Mutations in a minibinder against an actinomycete TfoX/Sxy family protein

The starting design was an 86-residue helical minibinder that lay with its first helix across the strands and loops of a TfoX/Sxy family protein from Actinomycetes.

Target sequence: MELLDRVRTLLPDAEEKRMFGGVSFMVEGAMAVAVGPDGLMVRVDRAERESLLDRPGVAEQRMGERVMGGWVRVDAGALAEDAVLREWVGRVVA

Starting design: SREERKVGWALIDLAVFVEELVEKYKAEYEKGEITKEQVLEKVLKELEKHRKRLVKKYPKYKKRINKAAKTLKEMAEEAVAAIPNQ

Here is the predicted structure of the unmutated complex.
């Protein structure tokens, strides 16, 4: 099953916004998860961000020199197990 | 293609950036530092700057970039309109 369909299963009530390069999942009116070509962009607690970046396949999100401290990018290879994907996605609904 | 994947991530990056900007300027509004109108103006100014940058970098994907930027503008307008008045 493709990553997008797996995320849909985990966020069945979230509004989707299609953005040509991927799909964004909206939770309580704000973007919370974006499914990209080969991974996820996930909103995270800013206080946890630094420890989450130590996980394999996790990278910080930047726009130029600006660090987007409320987000991380997770490579699809790190999301192969459903329990791992569920934990990441569960962060945005808790 | 490799360039298509790069554009896809660049536009997701832009979407996240717009969300971060809305949160940043909303906080400034709540502190009384800027007006609610200025929240939107500042977000859209940055969005337009990066739309232009991406079109210049990936001219073959101009239509796709412009469509994404239009969607992000609409999302920003909705998000700012939802901010409770002080």

On helix 1, binder W9 rested against target G36 to G39, M41 and R73, while V16 and F17 covered a methionine-rich patch. Helix 3 reached the target segment from K17 to M26. All structures and binding outcomes described here were computed, not measured.

1. Relative to the starting design, W9F, D13L and R64K made a poorer predicted binder. The replaced residues had hydrogen-bonded to target D38, Q61 and the F20 backbone, respectively, and phenylalanine and leucine side chains cannot form such bonds. No reliable pose emerged, so the cause remained uncertain.

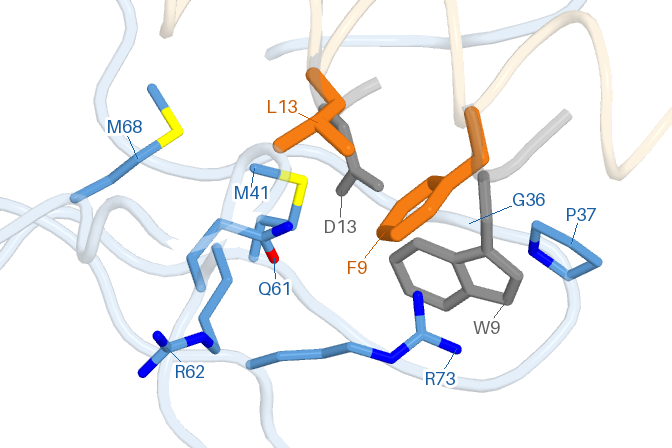
W9F and D13L near target P37, M41, Q61 and R73, with old side chains in gray, new ones in orange and target residues in blue. The close-ups each come from a single predicted structure, whose polar contacts are dashed; the description keeps to bonds found in a majority of the models.

2. Introducing T71E into helix 3 left predicted affinity about the same. The threonine had made no steady contact, and the glutamate only grazed target M19 and F20, suggesting a peripheral position. The starting design remained the parent sequence.

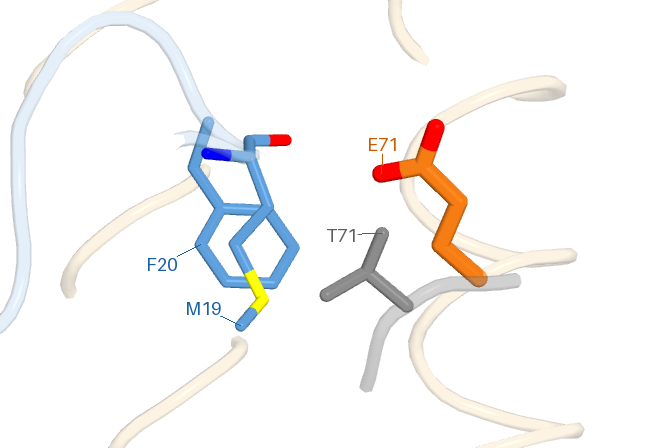
T71E beside target M19 and F20.

3. In the model, V16F, R53S and L72W appeared to leave the binder worse at binding. Binder V16 had nestled among target M31, M41, M68 and W71, whereas R53 and L72 had been marginal. The aromatic replacements may have been too bulky, but there was no dependable pose in which to check.

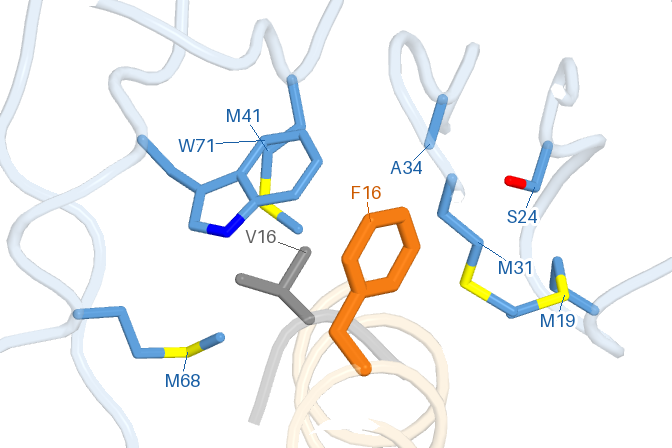
V16F among target M31, M41, M68 and W71.

4. In simulations of the complex, the G8K, W9F, D13L variant was predicted to bind far less favorably than the parent sequence and found no convincing pose. It repeated the removal of the hydrogen-bonding groups facing target D38 and Q61. It also put a long, charged side chain where glycine had skimmed target F20 and G21, possibly crowding that loop.

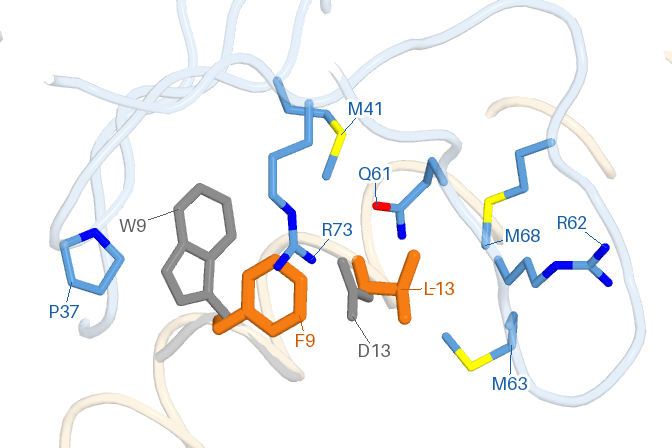
W9F and D13L near target P37, M41, Q61 and R73, with the variant laid onto the earlier design's pose.

5. Compared with the parent sequence, D13V, E19Q and R53K produced a far better predicted binder. Binder D13 had touched only target Q61; valine gave up that hydrogen bond but packed against Q61, M41, M63 and M68. Binder Q19 kept the contact with target M31, added A30 and hydrogen-bonded to the M31 backbone. On helix 2, K53 made no steady contact. Removing two negative charges beside methionines plausibly helped, although no single mutation could be credited. This variant became the parent sequence.

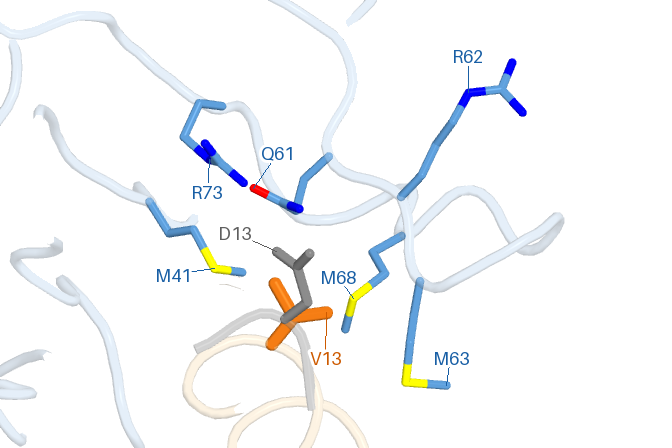
D13V among target M41, Q61, M63 and M68.

6. Introducing G8Q, I12Q and M75K sharply lowered predicted affinity. Binder G8 had lain near target G21, I12 against G21 and G22, and M75 against M19. Polar side chains may have suited these close, largely nonpolar contacts poorly, though the modelled pose was too uncertain to show it.

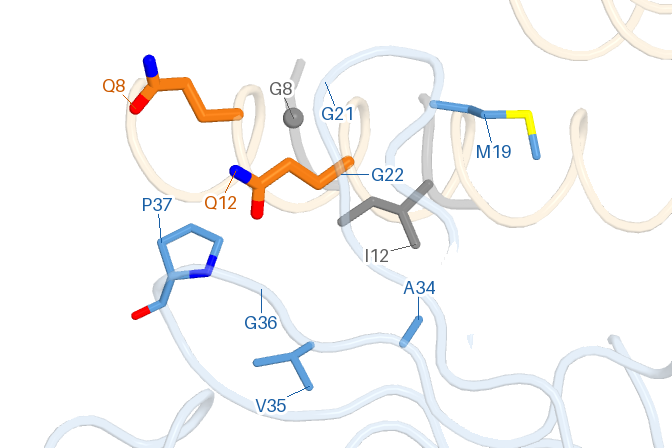
I12Q and G8Q near target M19, G21, G22 and P37.

7. In the model, V16I left the binder no better or worse at binding. Isoleucine met the same target residues as valine: M41, M68 and W71. The site evidently had room for one more carbon but gained nothing from it, and valine was retained.

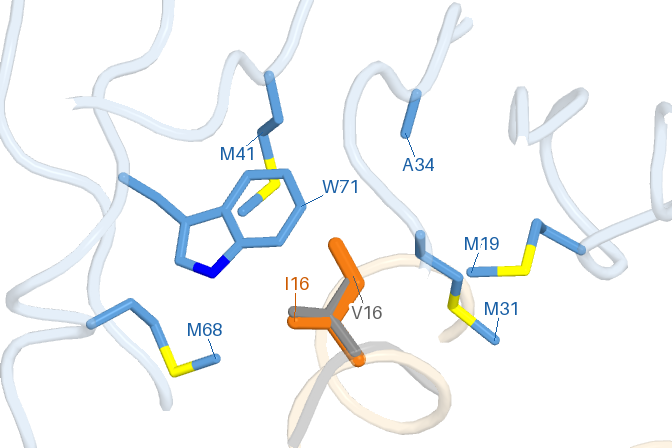
V16I against target M41, M68 and W71.

8. The L11P, Q19E, L72R variant was computed to bind far less favorably than the parent sequence. Binder P11 still touched target F20, but R72 moved from F20 to M19, and binder A68 also lost F20. Binder E19 kept the backbone bond to target M31 and formed a salt bridge with R43, but lost its packing on A30 and M31. Proline may have strained helix 1, and the new ion pair did not offset the combined cost.

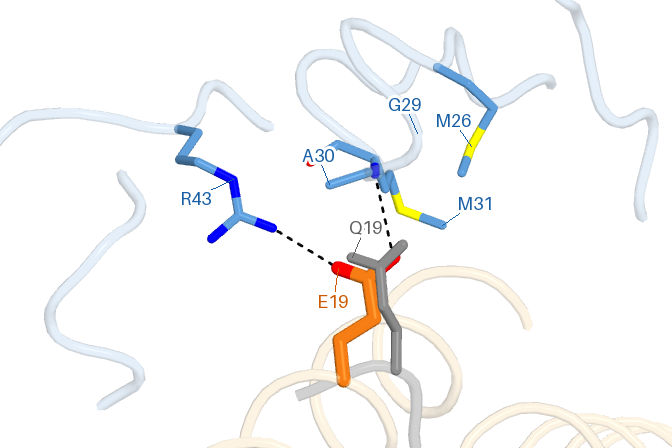
Q19E near target A30, M31 and R43.

9. Relative to the parent sequence, W9R, L14V and L72A gave a poorer predicted binder. Arginine formed a salt bridge with target D38 and still touched P37, but lost the tryptophan's contacts with G36, G39, L40, M41 and R73. The smaller V14 and A72 made little or no contact, and the pose shifted. Losing the broad indole surface was a plausible contributor.

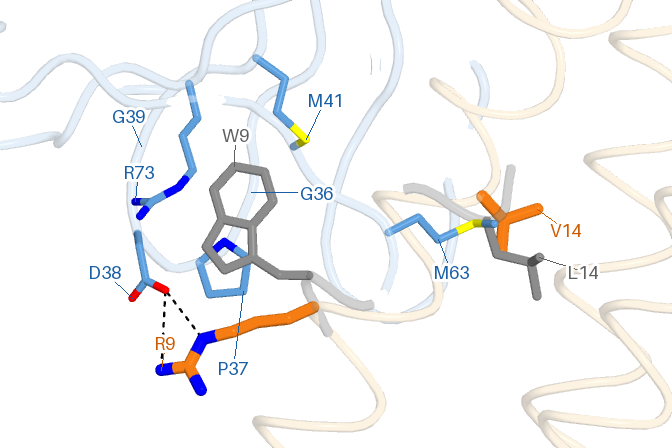
W9R and L14V near target P37, D38, M41, M63 and R73.

10. Introducing Q19L alone greatly lowered predicted affinity. Glutamine had packed against target A30 and M31 and hydrogen-bonded to the M31 backbone, whereas leucine made no steady contact. Binder I12 also lost target G21, and V13 lost M68. Leucine apparently offered nothing in place of the glutamine's interactions.

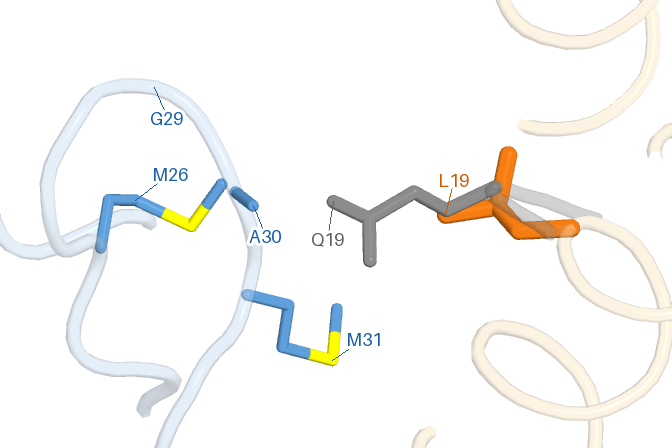
Q19L beside target A30 and M31.

11. In the model, I12K, Q19E and E20D left the binder much worse at binding, with no trustworthy pose. Lysine brought a charge to the position facing target G21 and G22, glutamate restored one beside M31, and aspartate shortened the side chain that had hydrogen-bonded to W71. Their effects could not be separated.

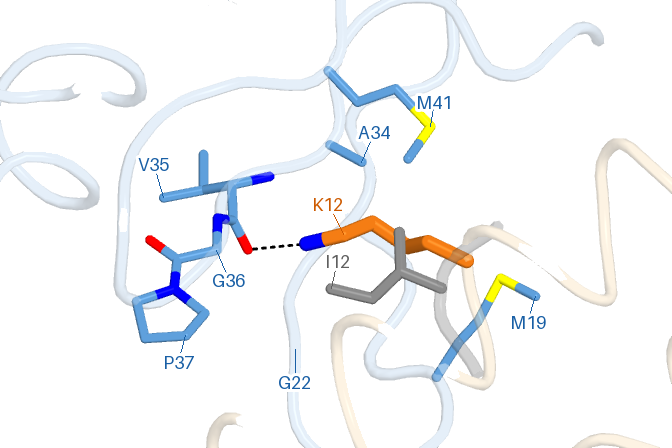
I12K near target M19, G22, A34 and M41.

12. In simulations, the V13L variant was predicted to bind about as favorably as the parent sequence and was not kept. Leucine held target M63 and M68 but gave up M41 and Q61, while binder L14 and F17 regained methionine contacts. Tolerance of leucine here cast more suspicion on W9F in variants 1 and 4, although their background differed.

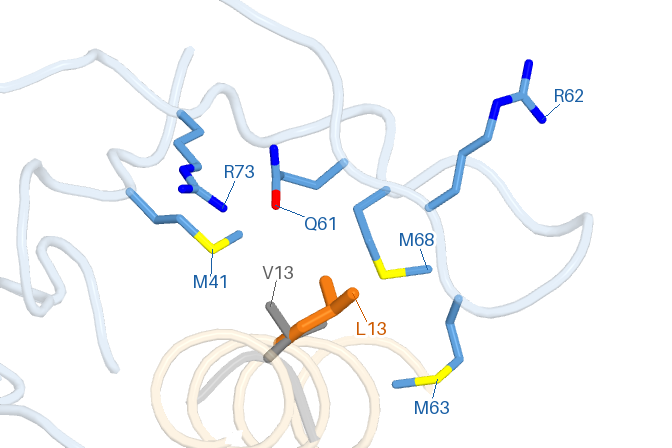
V13L among target M41, Q61, M63 and M68.

13. Against the parent sequence, A15S yielded an equivalent predicted binder. Alanine had packed against target M19, while serine only brushed M19, F20 and M31. Either small side chain seemed to fit, and alanine stayed.

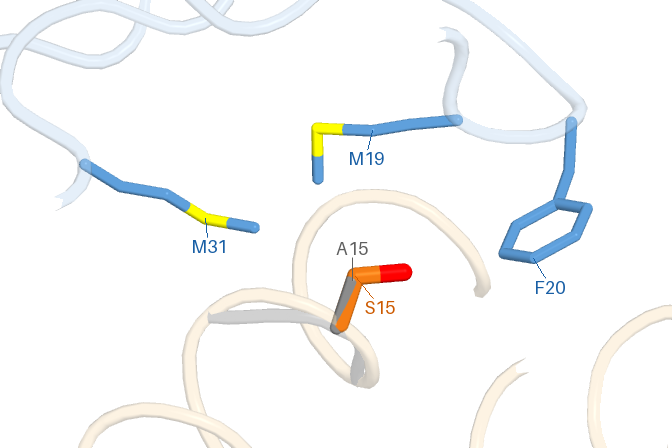
A15S near target M19, F20 and M31.

14. Introducing Q19F preserved predicted affinity. Phenylalanine lost the backbone hydrogen bond and the contact with target A30, but lay against target M19 and M31, and binder E20 gained a salt bridge with target R43. Unlike leucine, the ring found alternative packing, which may have compensated. Glutamine was retained.

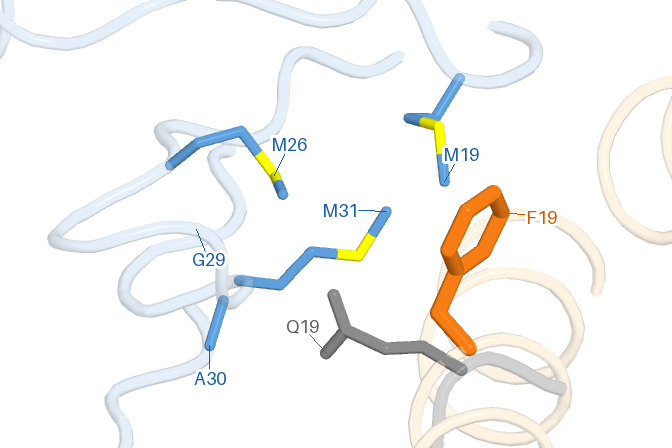
Q19F beside target M19, A30 and M31.

15. In the model, V13I, L14M and E20Q left the binder far worse at binding. The first two placed different nonpolar shapes near target M63, and the third neutralized the binder's hydrogen-bond partner for W71. No reliable pose was obtained, and the earlier contacts did not explain so large a loss from such conservative mutations.

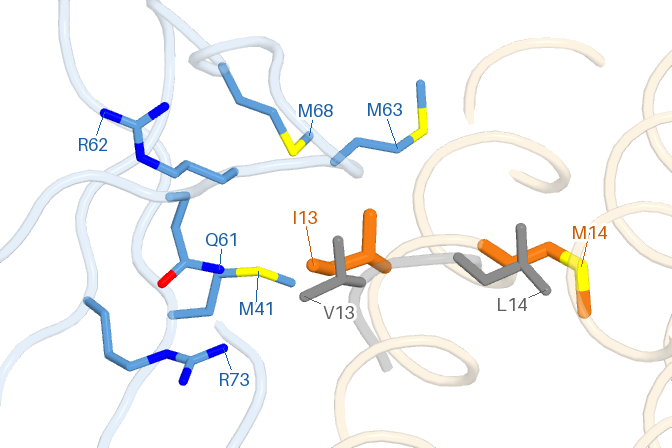
V13I and L14M near target M41, Q61, M63 and M68.

16. The L14I variant was predicted to bind more favorably than the parent sequence and replaced it. Both side chains only grazed target M63, so direct contact did not explain the gain. Elsewhere, binder E4, V7 and Y61 closed around target F20, while I12 left G21 and G22, and R5 lost a salt bridge with D38. The β-branched residue may have subtly reseated helix 1.

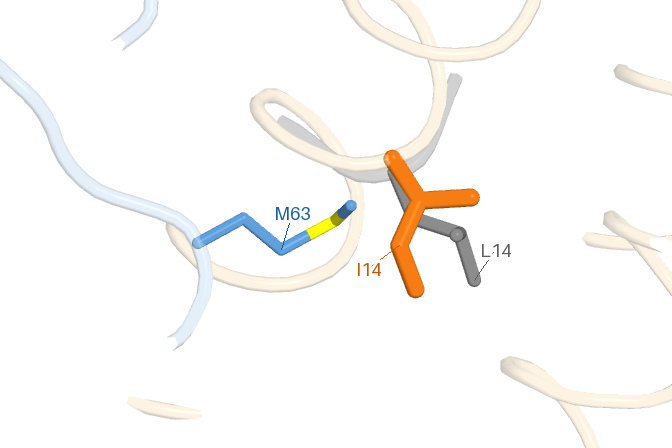
L14I beside target M63.

Variant 16 was the best design overall. It carried D13V, L14I, E19Q and R53K, had a confidently modelled interface, and was predicted to bind far better than the starting design.

Final design: SREERKVGWALIVIAVFVQELVEKYKAEYEKGEITKEQVLEKVLKELEKHRKKLVKKYPKYKKRINKAAKTLKEMAEEAVAAIPNQ

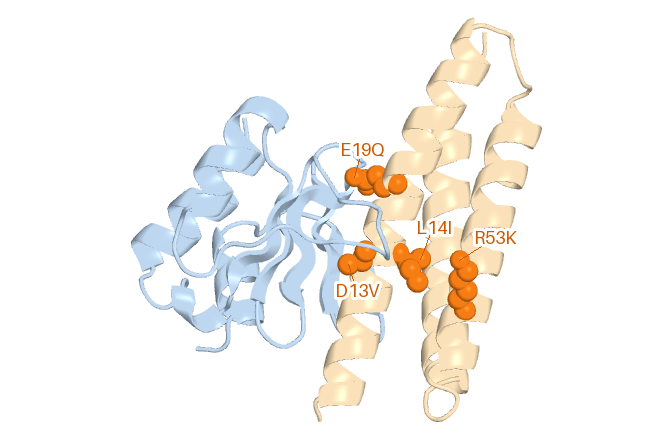
The final complex, with the target in pale blue, the binder in pale orange and side chains that differ from the start as orange spheres.

Overall, the predictions favored a largely nonpolar face on helix 1. They favored tryptophan at binder position 9, spanning target G36 to M41 and R73, and valine or leucine at 13, against target M63. Position 16 suited valine or isoleucine, facing target M41, M68 and W71. Position 15 accepted alanine or serine, and isoleucine was preferred to leucine at 14. At position 19, glutamine bonded to the target M31 backbone and phenylalanine packed on methionines served equally, whereas leucine was strongly disfavored. In the final model, binder E4, V7, L11, Y61 and R64 enclosed target F20, F17 covered M63 and R66, and A68, L72 and M75 on helix 3 lined K17, M19 and M26.

The predictions also argued against replacing binder W9, enlarging G8, or introducing proline at 11, polar residues at 12 or an aromatic ring at 16, although these were tested only in combinations. The new salt bridges in variants 8, 9 and 14 came with no predicted improvement, suggesting that close packing against the target's methionines and F20 mattered more than added charge pairs.